Editing a nanobody against a DUF402 protein

The target is a DUF402 domain-containing protein from unclassified Chloroflexota, possibly a single domain of it: MSLHWSAGDIIVMRGIWRGKLWWACPAYVVRDSAELLALYWPAGTPTHSPIKRPTVQDELDNRIELIDRKWTDNDVLSLNTLGAAFSLEIMWEASTHNLRCWYVHLQEPLRRTRIGFDTMDQMLDIIISPDRSCWSWKDEDEFDEAEAVGVYSHEKANSIRAEADRVIALLNANASPFCDGWEVWNPPLKWTTPGFPDGWEKLPIE

The starting binder is a nanobody, numbered sequentially along its chain: QVQLQESGGGLVQPGGSLRLSCAASGTLSDIILMGWYRQAPGKERELVASIFFNDTATYAESVEGRFTISRDNVKNTLYLQMNSLKPEDTAMYYCRDEIDESWGQGTQVTVSS

Backbone model:
């Protein structure tokens, strides 16, 4: 693929919902291969993100207002399998470097753009303990509400649940990417906070 | 969003004990991950201990064996039992809902001889 990024490149991830930008975050590319896209952003990374946490009604109405803010508290390594409808985020507490949790976002499969990747969160999340011994749903009630009011069709909601079940199966089997040792990975010392590349906001929304 | 209020700080001699409490306005059992942090003057805030909803706990190396994080879902309260206190434990201590990123106001712990 002529569009693969090299380690150390800075790209922009965007959340796109029904033709509108819902968030944007620059990240370092750690790996971009046929099997794995790994992205990294530390605490302090600038973001363009919602002024307040969007509600289910905000998503239904496609209503969002964005501000510039900083990613706080966590250093994040995001692990993405091509075509999968989830990302696995390893989160370290920035001040101590302690592993805080593994965080699974159910999301649209990543779509490559000229400056990075587009996706959108699908509300349902899984929070996994550092030692991977237990996990919990996050926002399950909001996800059920979103289905009930029609943000997601029943068919789409069921496909999202099926993807979550596949992730739980990977966790229980201690399969990739859980077993690959990424929780002991460290960024190169020369990497600082990534910034938005000039002109990032001019990329069209498809 | 859960509102959090710490209490139980104070002045204590080296080797002494204190128990910090963090009262939650919402239902504590619904909170997936809670943490205790501390910030000494002139230093960055640091994670001291965390606890998952299933009571799995983790600790910073500097406090392991001396501090115990726990929670009481009936009283809706998170605790930090601090034993064998040292002067370097002097700090403002904060509780936090790690997922919603909600902070309490803090309680001061001072360990001096």
């Amino acid at each position: 693929m002529s569009l693969h990024w090299s380690a150390g490149d800075i790209i922009v991830m965007r959340g796109i919902w029904r033709g509108k930008l819902w968030w944007a975050c620059p990240a370092y590319v750690v790996r971009d291969s046929a099997e794995l896209l790994a992205l990294y952003w530390p605490a302090g990374t600038p973001t363009h993100s919602p002024i307040k946490r969007p509600t289910v009604q905000d998503e239904l109405d496609n209503r969002i207002e964005l501000i510039d803010r900083k990613w706080t508290d966590n250093d994040v390594l995001s692990l993405n399998t091509l075509g999968a409808a989830f990302s696995l985020e390893i989160m370290w507490e920035a001040s101590t470097h302690n592993l805080r949790c593994w965080y699974v976002h159910l999301q649209e499969p990543l779509r490559r753009t000229r400056i990075g990747f587009d996706t959108m969160d699908q509300m349902l999340d899984i929070i996994i303990s550092p030692d991977r011994s237990c996990w919990s749903w996050k926002d399950e009630d909001e996800f059920d509400e979103a289905e009930a009011v029609g943000v997601y069709s029943h068919e789409k909601a069921n496909s999202i649940r099926a993807e979550a079940d596949r992730v739980i199966a990977l966790l229980n089997a201690n399969a990739s990417p859980f077993c690959d040792g990424w929780e002991v990975w460290n960024p190169p010392l020369k990497w600082t906070t990534p910034g938005f590349p000039d002109g990032w906001e001019k990329l069209p929304i498809e | 969003q859960v509102q959090l209020q710490e209490s139980g700080g104070g002045l204590v001699q080296p080797g002494g004990s204190l128990r910090l409490s963090c009262a939650a306005s919402g239902t504590l059992s619904d909170i997936i991950l809670m943490g205790w942090y501390r910030q000494a003057p002139g230093k960055e805030r640091e994670l001291v201990a965390s606890i998952f909803f299933n009571d799995t706990a983790t600790y910073a190396e500097s406090v392991e064996g001396r501090f115990t994080i726990s929670r009481d879902n009936v009283k809706n309260t998170l605790y930090l039992q601090m034993n064998s206190l040292k002067p370097e434990d002097t700090a403002m201590y904060y509780c936090r809902d790690e997922i919603d990123e909600s902070w309490g106001q803090g309680t001061q712990v001072t360990v001096s001889s």

Every structure and every judgment about binding here comes from computation, with no experiment behind it.

Binder I32, in CDR1, rests against the target's I127, S136 and K138. What does I32D do? The variant ranks lower than its parent, the starting design, and has no reliable predicted pose. A charged carboxylate is probably a poor substitute for a hydrocarbon beside target I127, even with a lysine nearby.

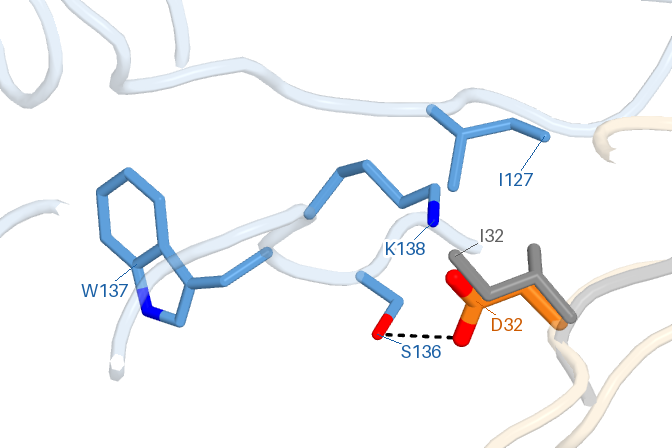
The I32D edit beside target I127, S136 and K138, with the old side chain in gray, the new one in orange and target residues in blue. Here and below, any dashes link polar atoms that lie close in one sampled model; a bond that most other predictions lack is treated as absent in the text.

In CDR2, binder F53 lies against target C134, W135 and S136, while binder T58 has no consistent contact. How does F53S/T58N compare? It ranks about level with the parent, which stays. S53 only grazes target C134, and N58 brushes target E93, N98, L99 and R100. The pose moves, adding packing through binder I32 and F52 but losing contacts that include the salt bridge from binder R96 to target D73. Gains and losses may cancel.

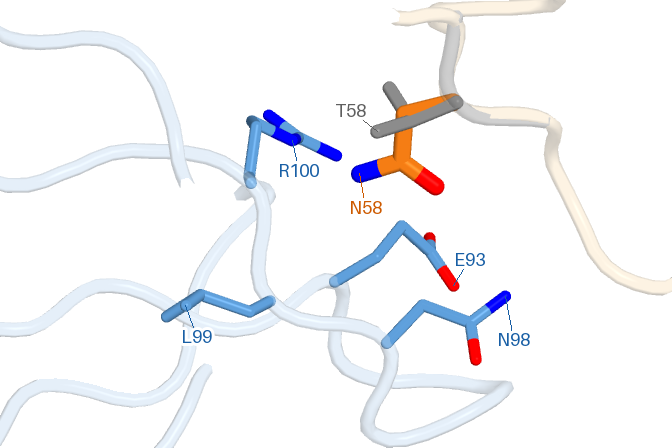
T58N near target E93, N98, L99 and R100, with the old binder laid onto the new pose.

Binder L33, in CDR1, leans on target R100. What follows from L33I? This variant ranks far higher and becomes the parent. I33 packs against target C101, although binder Y37 loses its packing with target E93 and binder R45 its backbone hydrogen bond to target S95. Isoleucine branches closer to the backbone than leucine, which likely places its nonpolar bulk better against the target strand carrying C101.

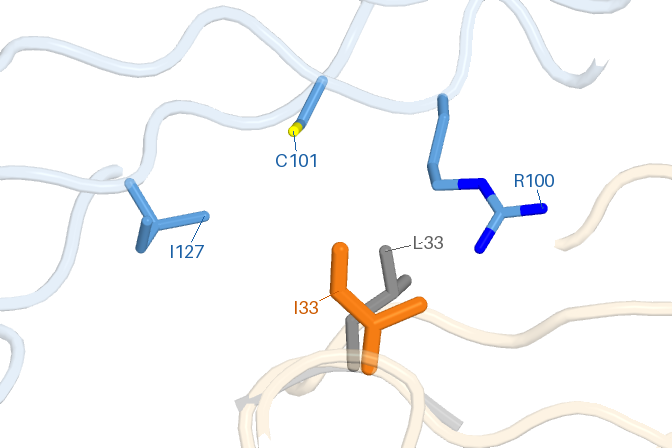
L33I with target R100, C101 and I127.

Binder F53 still covers target C134, W135 and S136, and binder E98, in CDR3, forms a salt bridge with target R100. How does F53I/E98D fare? The pair is computed to be favorable, and both edits are carried forward. I53 makes only light contact with target C134 and S136, while D98 keeps the salt bridge and also packs against R100. The shorter acid may fit the arginine more snugly, but neither edit can be credited alone.

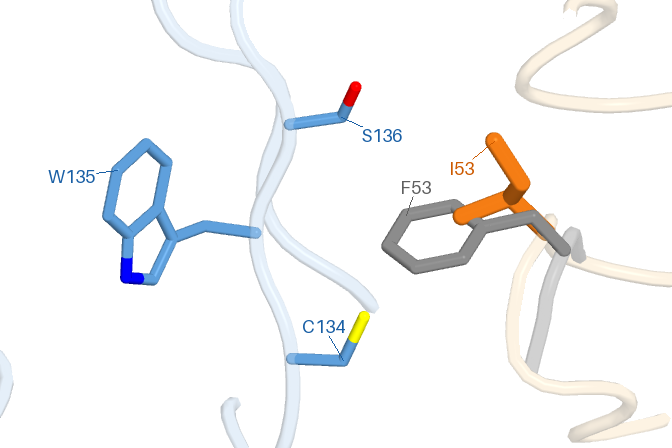
F53I with target C134, W135 and S136.

With binder I33 seated against target C101, what is the effect of I33V? The variant ranks lower. V33 no longer packs against C101 and merely skims target R100, and a new salt bridge between binder D100 and target K138 does not compensate. Valine keeps isoleucine's branching but is a carbon shorter, so reach seems to matter along with shape.

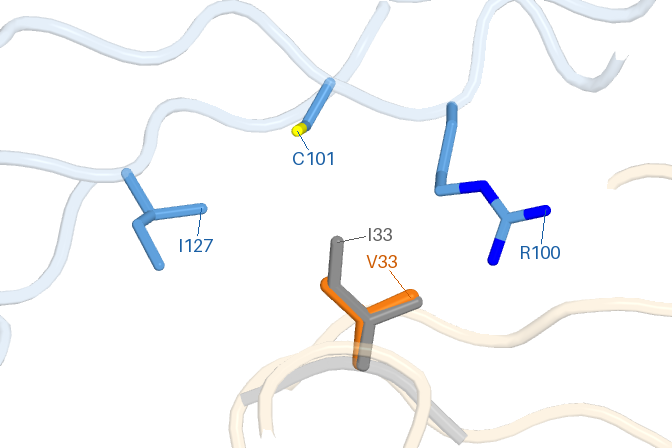
I33V with target R100, C101 and I127.

In the current parent, binder I32 touches target I127 and S136. Where does I32Y rank? It falls far below the parent, with no dependable placement on the target. The bulky, rigid ring may be too much for the space that isoleucine fills.

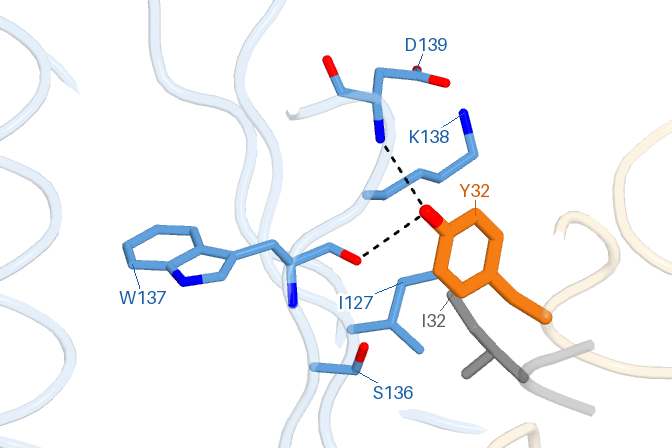
I32Y with target I127, S136, W137 and K138.

Binder R96, in CDR3, forms a salt bridge with target D73 while sitting near the like charge of target R100, and binder I32 meets target I127 and S136. What happens with I32L/R96Y? The combination is computed to be strongly unfavorable and yields no trustworthy pose. Tyrosine cannot form the salt bridge and leucine changes the shape at position 32, so either edit, or both, could be responsible.

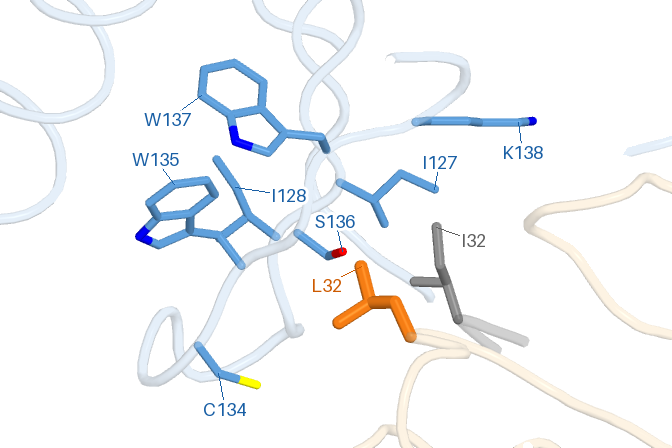
I32L amid target I127, C134, S136 and K138.

Binder I33 contacts target C101, and binder D98 both packs and pairs with target R100. What comes of I33L/D98E, which restores the starting residues? The variant ranks far lower, and the pose shifts. L33 returns to target R100, while E98 keeps the salt bridge and makes a backbone hydrogen bond there. Binder I32 and F52 gain some packing, but binder L47 leaves target E93 and binder Y59 loses its backbone hydrogen bond to target N98. The drop agrees with the preference for isoleucine seen when position 33 changes alone, though the share due to D98E is unknown.

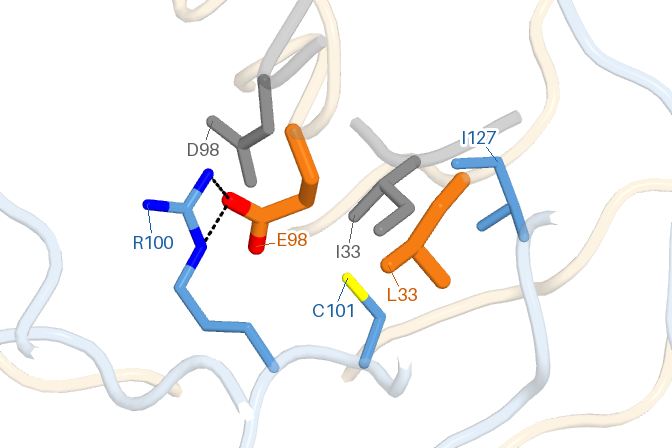
I33L/D98E with target R100, C101 and I127.

Binder F52, in CDR2, spreads across target I127, I128, S129 and C134, and binder R96 pairs with target D73. How does F52L/R96L perform? It ranks far beneath the parent, and the model cannot place it with confidence. A broad aromatic contact and a charge pair are removed together. Either loss could plausibly hurt, and this variant cannot separate them.

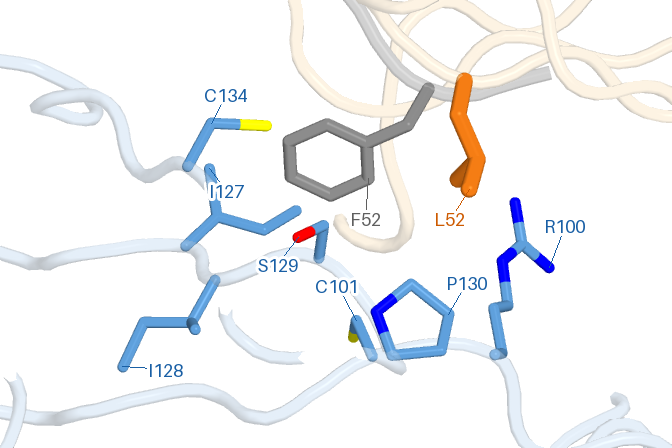
F52L with target I127, I128, S129, P130 and C134.

Binder T56, also in CDR2, makes only glancing contact with target D131. What does T56L bring? The edit is computed to be favorable, and the variant takes over as parent. L56 packs against target P130 and D131, while binder F52 gives up its contact with target C134. The longer, nonpolar side chain probably helps by reaching the proline ring in this target loop.

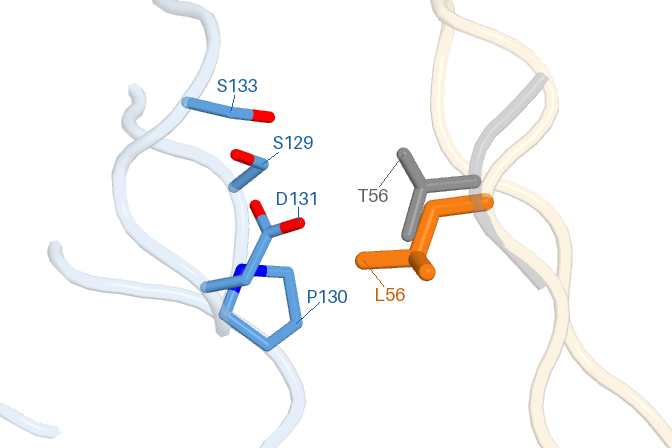
T56L beside target S129, P130, D131 and S133.

Binder R96 remains paired with target D73 and close to target R100. What is the result of R96K? The variant ranks far lower. K96 keeps both the salt bridge and the like-charge neighbor, but packing is lost elsewhere: binder L47 with target T96, binder F52 with target P130, and binder E101 with target T72. Charge alone appears insufficient, and arginine's longer reach and flat guanidinium group may help position the whole binder.

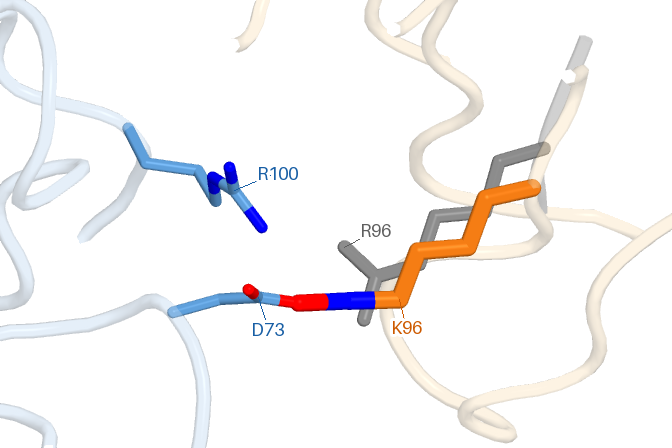
R96K with target D73 and R100.

Given that binder I32 lies against target I127 and S136, how does I32A turn out? It ranks lower than the parent. A32 still touches target I127 but no longer packs against S136, and binder F52 loses target P130. Alanine seems small enough to be accommodated but too small to fill the site.

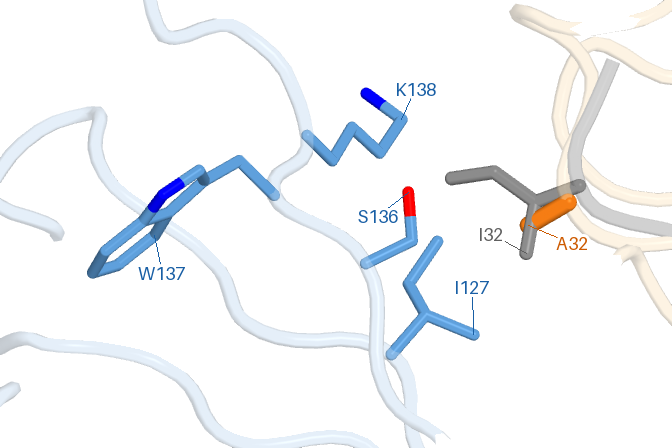
I32A with target I127, S136, W137 and K138.

What about R96Q, at the binder arginine that pairs with target D73 near target R100? This edit is computed to be highly unfavorable, and no reliable pose emerges. Neutral glutamine would remove the repulsion from R100 but also the salt bridge to D73. Together with the lysine result, this suggests that the position needs both arginine's charge and its shape.

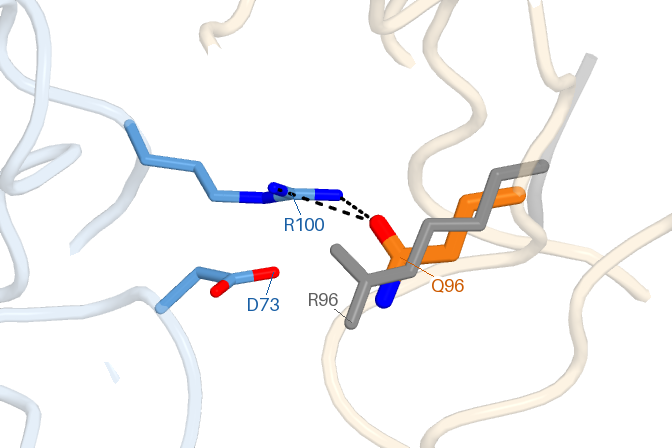
R96Q with target D73 and R100.

Binder L56 rests on target P130 and D131. How does L56R compare? Its rank is far lower. R56 packs against target D131 and forms a salt bridge with it, but loses P130. Binder F52 regains target C134, while binder Y59 loses its backbone hydrogen bond to target N98. As with threonine, missing the proline may be the cost, and a charge pair on a loop may repay little because water competes for it.

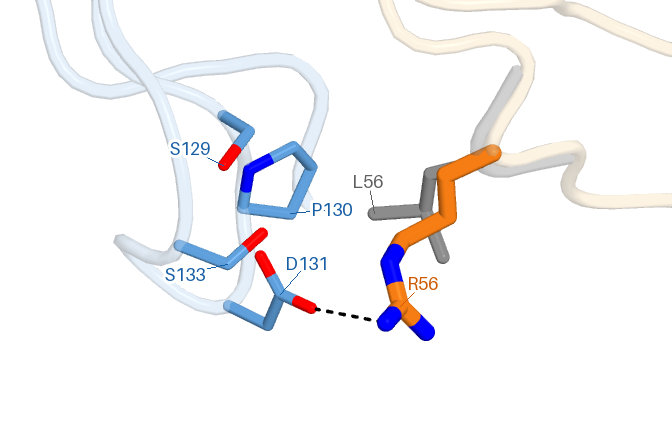
L56R beside target S129, P130, D131 and S133.

Binder I32 still sits against target I127 and S136. What does I32M produce? The variant ranks far lower and lacks a convincing pose. Methionine is nonpolar, but also unbranched and flexible. Considered with the other replacements here, it suggests that the site selects isoleucine's compact, branched shape as well as its hydrophobicity.

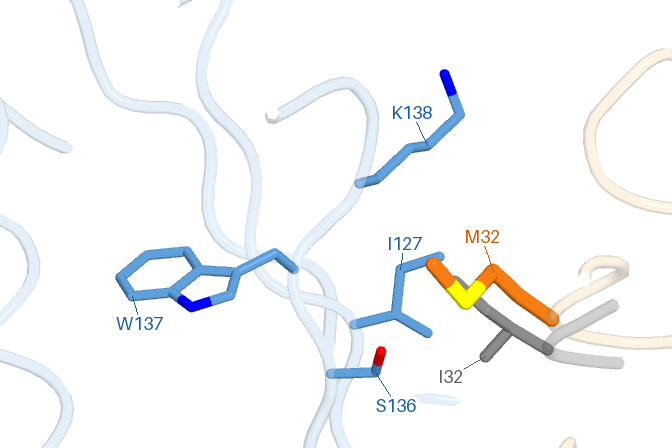
I32M with target I127, S136, W137 and K138.

The best design overall carries L33I/F53I/T56L/E98D, ranks far higher than the start and has a confidently predicted interface: QVQLQESGGGLVQPGGSLRLSCAASGTLSDIIIMGWYRQAPGKERELVASIFINDLATYAESVEGRFTISRDNVKNTLYLQMNSLKPEDTAMYYCRDDIDESWGQGTQVTVSS

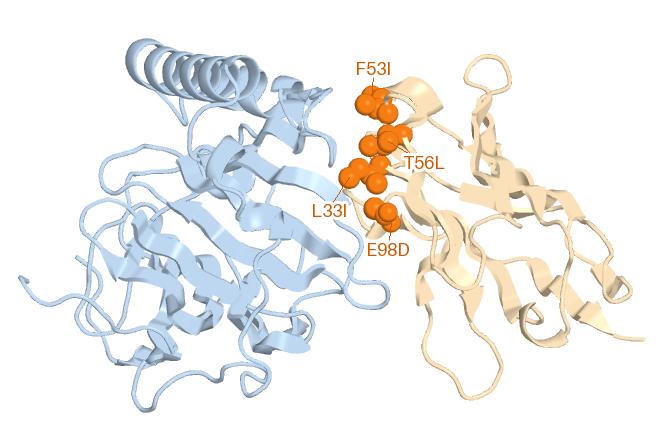
The whole final complex, with the target in pale blue, the binder in pale orange and side chains that differ from the start as orange spheres.

Against this target, the predictions favor closely fitted nonpolar side chains. Binder position 32 prefers isoleucine against target I127 and S136, and position 33 prefers isoleucine against target R100 and C101. Leucine at binder position 56 covers target P130 and D131. Binder F52 spans target I127 to P130 and binder I99 meets target I127 and K138, although neither is tested alone. At binder position 53, the aromatic ring appears dispensable.

Among charged residues, the predictions favor arginine at binder position 96, facing target D73. The best design also pairs binder D98 with target R100, though aspartate's advantage over glutamate is not isolated. The predictions argue against charged, aromatic, tiny or flexible replacements at binder position 32, leucine or valine at 33, lysine or glutamine at 96, and trading the proline contact at 56 for a salt bridge.